Scientist: The target is the nucleoid-associated protein YbaB, from Mycobacteriaceae.

Target sequence: MSEVDEVLRENLSPKALGVLQTARAVQAAGAELSDAVAAVREDACSPEGDVWACADGQGFLTALMIDDAAMSRYTVEELEDVISDALVDASGRGQAAGEAVLGKLDEKIKDLDLSSLDS

Starting minibinder: SSKKKLTIKQDVKDGGPILIIIVEDEDGKVSTKTITISFDGKKKKARIYKVRIEKDDDNIYIYLEPIDN

The two are predicted to dock like this:
Amino acid sequence: MSEVDEVLRENLSPKALGVLQTARAVQAAGAELSDAVAAVREDACSPEGDVWACADGQGFLTALMIDDAAMSRYTVEELEDVISDALVDASGRGQAAGEAVLGKLDEKIKDLDLSSLDS
Amino acid sequence: SSKKKLTIKQDVKDGGPILIIIVEDEDGKVSTKTITISFDGKKKKARIYKVRIEKDDDNIYIYLEPIDN
Repeated sequence: MSEVDEVLRENLSPKALGVLQTARAVQAAGAELSDAVAAVREDACSPEGDVWACADGQGFLTALMIDDAAMSRYTVEELEDVISDALVDASGRGQAAGEAVLGKLDEKIKDLDLSSLDS
Repeated sequence: SSKKKLTIKQDVKDGGPILIIIVEDEDGKVSTKTITISFDGKKKKARIYKVRIEKDDDNIYIYLEPIDN
């Protein structure tokens, strides 16, 4: 507990202190949510297995792997499409997993908000 | 002397990496290379990229151009 927290506790009403504690719990839940979503890893592979993409829970690309066999297998336009499809697929899978994480924490936040408001 | 060495060159246009793939051919074999693109939290990220590939005699250039922000 920091010195600032101690001063605030001594100078706030019980209701105002409850509001501060709720705000800090929401911040902590938000940080946990951000970490959990960023930790999601979902992948997708091209039909031939020569392009692999990975995305996080927001759908942002975290890795892209391209086998050199793809350079010989496809025309330029085909390779562009194969890579693009893998990226879109991985991003969609990542976002879906991230939404599942959000659904779980959203229920936790609703429980927290109700408890804090009632006290 | 006819063999090419893999060279990865990152161009920082608009904060996005540009990946250069040069396939190395040793003793009549094609080497498998794995290329990993990392997106740092300091630059704008995207979920959707337009992929554009250019070739010249010596190099293959793969550009990931963000479409969404």

Colleague: All the structures and binding outcomes here come from computer prediction, not measurement.

Scientist: Would changing the binder's arginine 47 to tyrosine help or hurt the interaction?

Colleague: Hurt, by the prediction. Arg47 sits in a loop against the target's Gly59, Phe60 and Gln95, and with tyrosine the binder cannot be placed reliably. A rigid ring may fit that surface less well than a long, flexible side chain. The starting design remains our baseline.

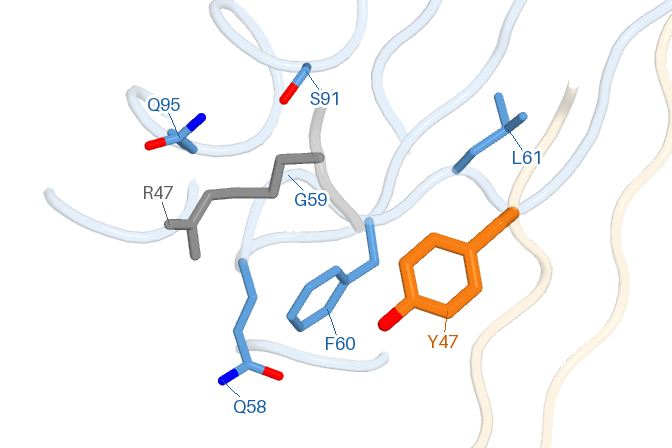
Arginine 47 to tyrosine, overlaid on the earlier pose, with the old side chain gray, the new one orange, and target residues including Gly59, Phe60 and Gln95 blue. These views use one predicted model apiece and draw its polar contacts as dashes; some don't hold up in repeat predictions, and the text doesn't count them.

Scientist: Can you tell me whether arginine 52 to tyrosine improves or worsens binding?

Colleague: It worsens predicted binding, so arginine stays. This strand residue only grazes the target's Glu80, yet the mutant's placement is uncertain. Lost charge attraction could matter, though so faint a contact explains little.

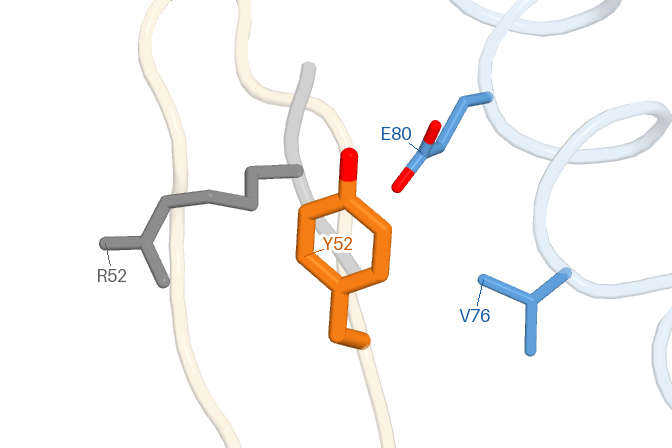
Arginine 52 to tyrosine, overlaid on the earlier pose beside target Val76 and Glu80.

Scientist: Does tyrosine 49 to tryptophan do anything to binding at all?

Colleague: Yes, it is predicted to strengthen it. From its strand, Tyr49 rests against the target's Leu61 and Leu87, while Trp49 keeps only Leu87. The gain may come from the larger, less polar ring covering that helix leucine better. This mutant becomes the baseline.

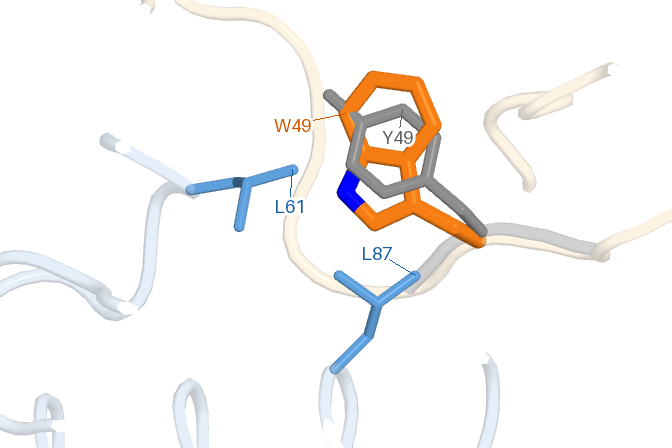
Tyrosine 49 to tryptophan, with target Leu61 and Leu87.

Scientist: Would phenylalanine 39 to leucine help or hurt?

Colleague: It is expected to hurt. In the baseline, this strand residue lies against the target's Leu61, Thr62 and Ala63, and its backbone hydrogen-bonds to that of Thr62. Leucine yields no dependable complex, which suggests that being hydrophobic is not enough here.

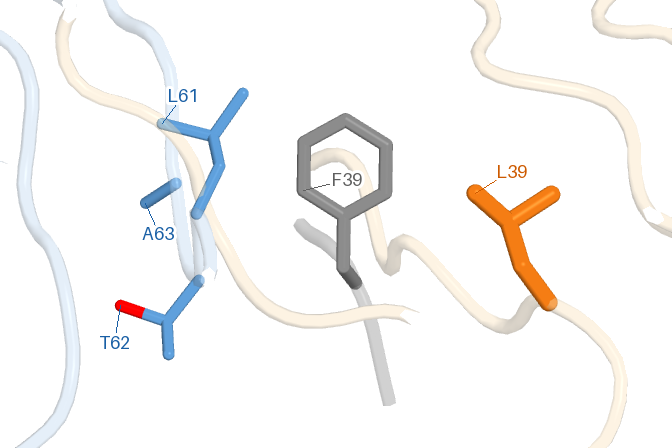
Phenylalanine 39 to leucine, overlaid on the earlier pose beside target Leu61, Thr62 and Ala63.

Scientist: And does phenylalanine 39 to glutamate improve or worsen binding?

Colleague: Worsens it in the model, again leaving the binder's position unresolved. Glutamate would bring a charge to the largely nonpolar patch that phenylalanine covers. Like leucine, it also lacks the broad ring that seems to suit this spot. We keep Phe39.

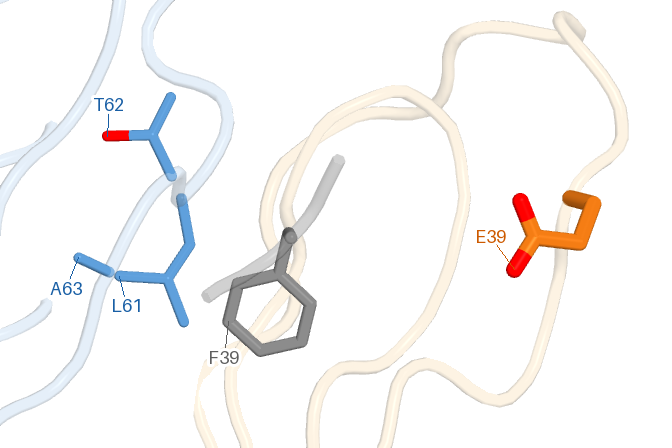
Phenylalanine 39 to glutamate, overlaid on the earlier pose beside target Leu61, Thr62 and Ala63.

Scientist: Does lysine 44 to leucine have any effect?

Colleague: Yes, it weakens computed binding, so lysine stays. Lys44 leans from a loop onto the target's Phe60, and no convincing arrangement emerges with leucine. Since leucine usually packs well against aromatic rings, that contact alone doesn't explain the loss.

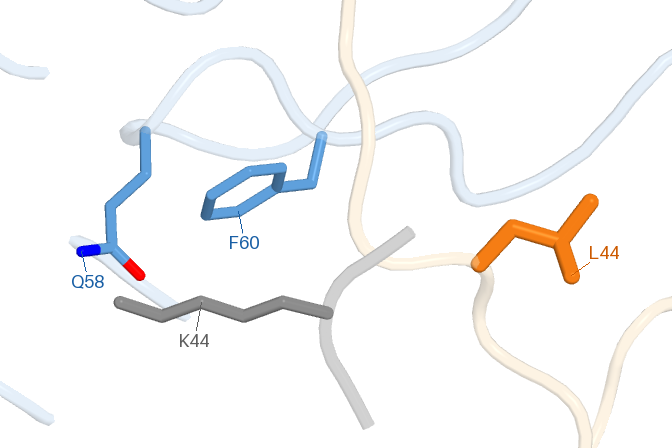
Lysine 44 to leucine, overlaid on the earlier pose beside target Gln58 and Phe60.

Scientist: Would arginine 47 to isoleucine help or hurt?

Colleague: Hurt badly, the prediction says. In this baseline, Arg47 hydrogen-bonds to the backbone of the target's Gln58 and lies along Gly59 and Phe60. The mutant has no trustworthy placement. Isoleucine, like tyrosine, probably cannot replace arginine's combination of reach, flexibility and a charged tip. Arg47 stays.

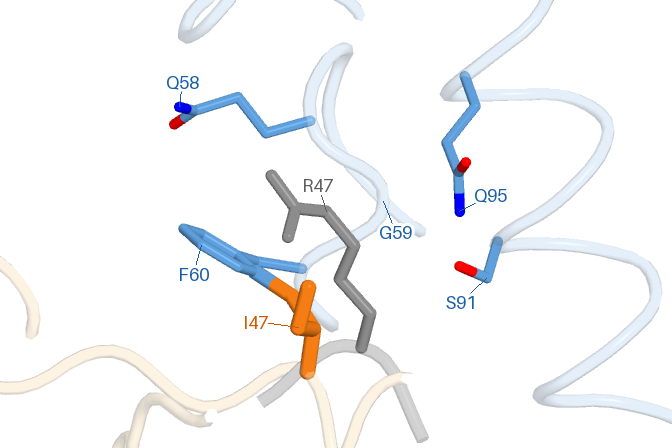
Arginine 47 to isoleucine, with target residues including Gln58, Gly59 and Phe60.

Scientist: Is binding better or worse with isoleucine 37 to leucine?

Colleague: Worse, as modelled, so the baseline holds. Ile37 makes a strand-to-strand backbone hydrogen bond with the target's Leu64, and with leucine the whole arrangement is in doubt. Either residue has the backbone for that bond, but side chains that branch close to the backbone, as isoleucine does, favor strands and may help hold the shape.

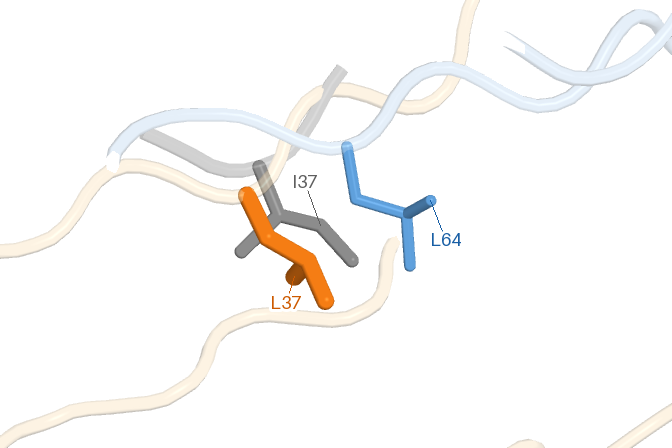
Isoleucine 37 to leucine, with target Leu64.

Scientist: Does alanine 46 to leucine do anything to binding?

Colleague: Yes, it is predicted to weaken it greatly. Ala46, in a loop, just brushes the target's Gly59, Phe60 and Leu61, and the mutant finds no clear place on the target. There may be too little room for a larger side chain. We keep alanine.

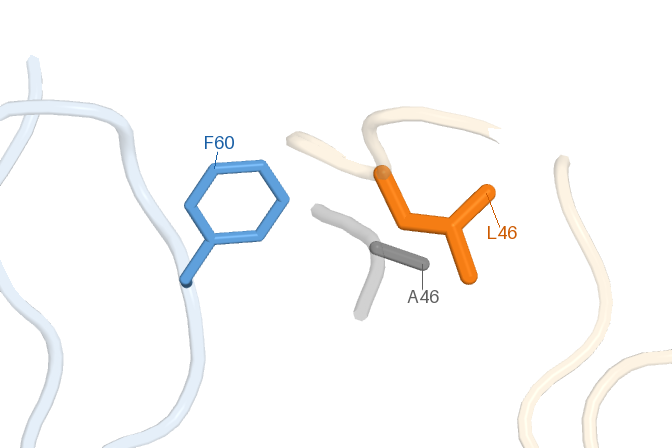
Alanine 46 to leucine, with target Phe60.

Scientist: Would lysine 55 to glutamine help or hurt the interaction?

Colleague: It is computed to hurt a great deal, so lysine stays. Lys55 reaches from a strand to Val76 on a target helix, whereas glutamine leaves the complex poorly defined. Lysine's longer hydrocarbon stem may suit valine better, though that hardly accounts for so large a drop.

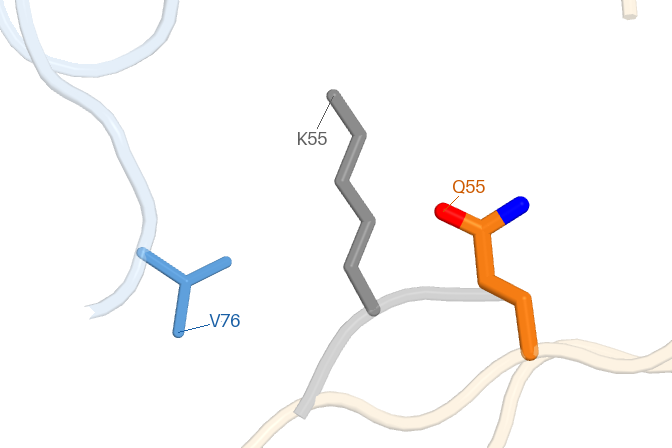
Lysine 55 to glutamine, overlaid on the earlier pose beside target Val76.

Scientist: Do isoleucine 35 to asparagine and isoleucine 37 to valine, together, improve or worsen binding?

Colleague: They improve predicted binding, and both enter the baseline. Before, loop residue Ile35 touches the target's Ile66 and pairs with its backbone, while Ile37 pairs with target Leu64. Afterward the binder shifts, and neither new residue holds a steady contact.

Instead, the binder's Lys4 and Leu6 form backbone hydrogen bonds with the target's Asp68 and Ile66, respectively. Binder Lys33 loses its bond to Asp68, Ile22 leaves target Met71, and Phe39 leaves target Leu61. The benefit seems to lie in the rearrangement, and this mutant alone can't assign it to either substitution.

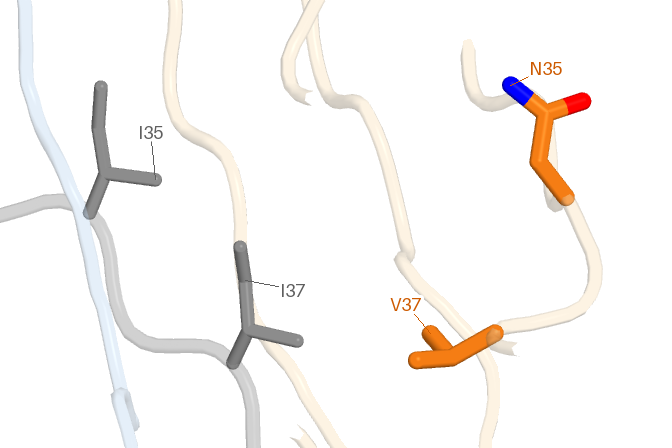
Isoleucine 35 to asparagine and isoleucine 37 to valine, with the old binder overlaid on the new pose and no target residue near enough to draw.

Scientist: Does lysine 3 to arginine, together with arginine 47 to leucine, do anything to binding?

Colleague: Yes, the pair weakens it severely in the prediction, so neither is kept. Loop residue Lys3 only skims the target's Asp68, while Arg47 still bonds to target Gln58 and lies along Gly59 and Phe60. The mutant cannot be positioned reliably. A cost from losing Arg47 fits the earlier results, but the two effects aren't separated.

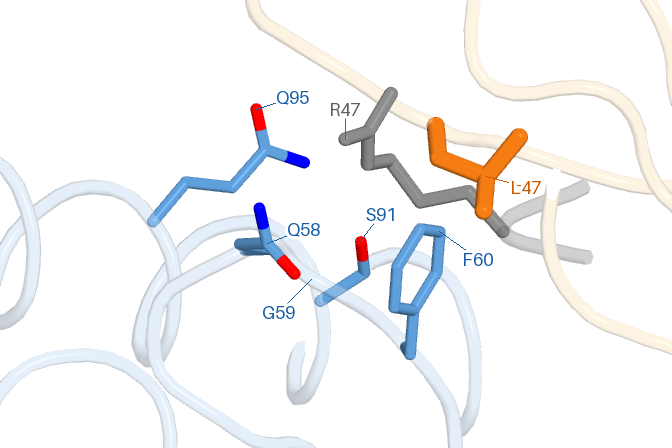
Arginine 47 to leucine, with target residues including Gln58, Gly59 and Phe60.

Scientist: Would changing just asparagine 35 back to isoleucine help or hurt?

Colleague: It sharply hurts modelled binding. Where Asn35 has no lasting contact, Ile35 regains the backbone bond to the target's Ile66. But the binder moves, losing the backbone bonds from Lys4 and Leu6, as well as Thr7's contact with target Met65. So asparagine matters when Val37 is present, perhaps by influencing which binder strand meets the target. We keep it.

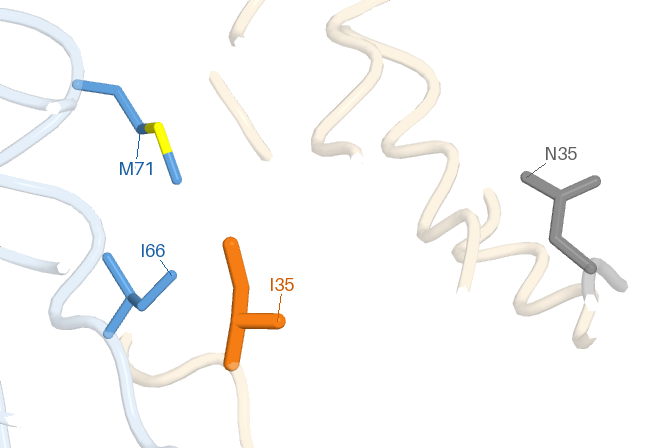
Asparagine 35 to isoleucine, with the old binder overlaid on the new pose beside target Ile66 and Met71.

Scientist: Does arginine 52 to glutamine improve or worsen binding?

Colleague: It worsens predicted binding considerably. Arg52 lightly touches the target's Glu80, and glutamine gives no credible complex. Glutamine and tyrosine both remove a positive charge here, so attraction to Glu80 may matter more than the contact suggests. Arginine stays.

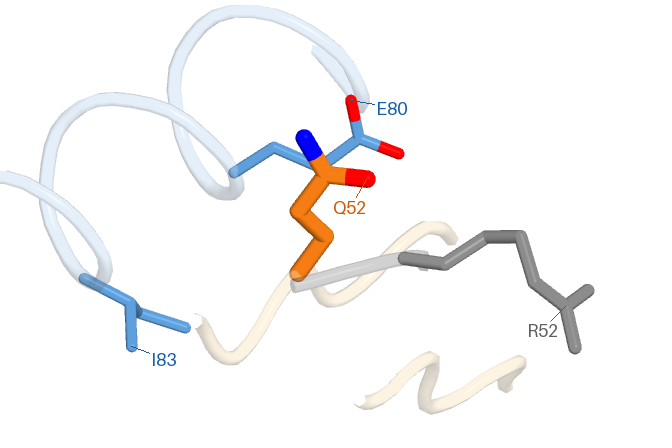
Arginine 52 to glutamine, overlaid on the earlier pose beside target Glu80 and Ile83.

Scientist: Does lysine 4 to tyrosine do anything to binding at all?

Colleague: Yes, it greatly strengthens computed binding and joins the baseline. Lys4, in the binder's first strand, pairs with the backbone of the target's Asp68, but Tyr4 has no steady contact. The binder shifts: Leu6 and Thr7 leave target Ile66 and Met65, while Gln10, Pro17 and Leu19 settle against target Met71, Asp68 and Ile66, respectively. The effect appears indirect.

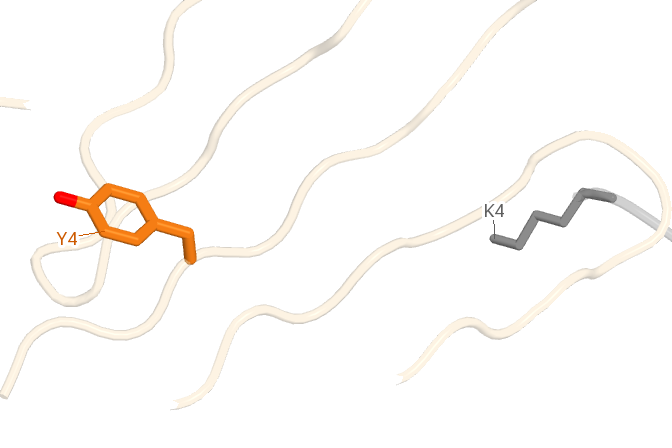
Lysine 4 to tyrosine, with the old binder overlaid on the new pose and no target residue near enough to draw.

Scientist: Would asparagine 35 to isoleucine with isoleucine 53 to valine help or hurt?

Colleague: They are expected to hurt badly, so neither is kept. In this baseline Asn35 hydrogen-bonds to the backbone of the target's Ile66, whereas Ile35 merely grazes Ile66 and Met71. On its strand, Val53 preserves Ile53's contacts with target Val76, Leu79 and Glu80. The binder moves, gaining contacts through Lys55 and Ile62 but losing those just gained by Gln10, Pro17 and Leu19. Position 35 is the likelier cause, though valine is not tested alone.

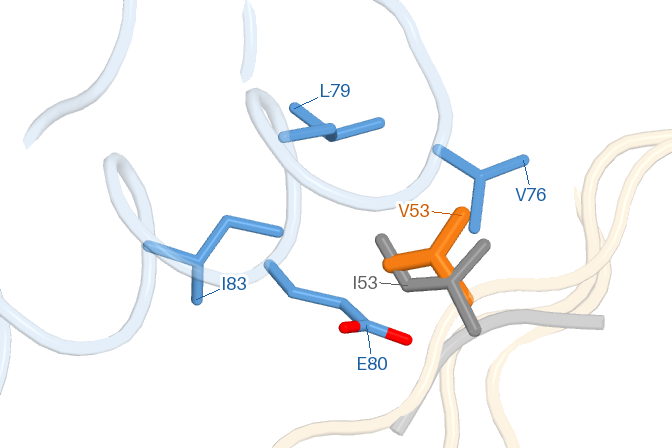
Isoleucine 53 to valine, with target Val76, Leu79, Glu80 and Ile83.

Scientist: Which design comes out best?

Colleague: The one carrying Tyr4, Asn35, Val37 and Trp49, predicted to bind far better than the start: SSKYKLTIKQDVKDGGPILIIIVEDEDGKVSTKTNTVSFDGKKKKARIWKVRIEKDDDNIYIYLEPIDN

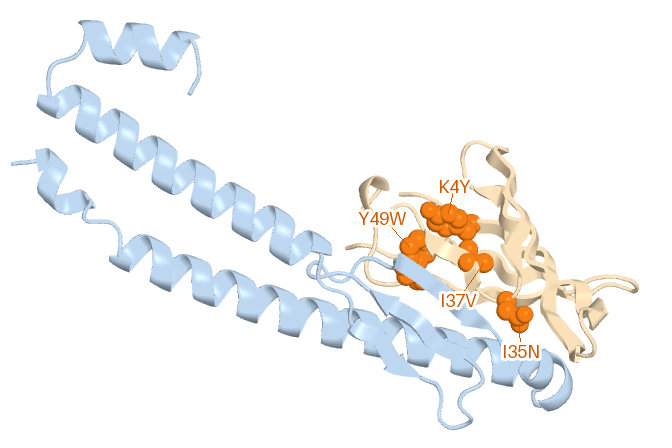
The final complex, with the target pale blue, the binder pale orange and the changed side chains as orange spheres.

Scientist: What does this target want from a binder?

Colleague: The predictions favor backbone pairing along its strand, with binder Asn35, Val37 and Phe39 meeting target Ile66, Leu64 and Thr62. They favor hydrophobic binder side chains against its helices: Trp49 on Leu87, Val51 on Ile83, Ile53 on Val76 and Leu79, and Leu19 and Ile60 on Met71. In the binder, they prefer tyrosine at 4, asparagine at 35, an aromatic ring at 39, a small residue at 46 and arginine at 47. They disfavor leucine at 37 and the uncharged replacements tried at 44, 47, 52 and 55.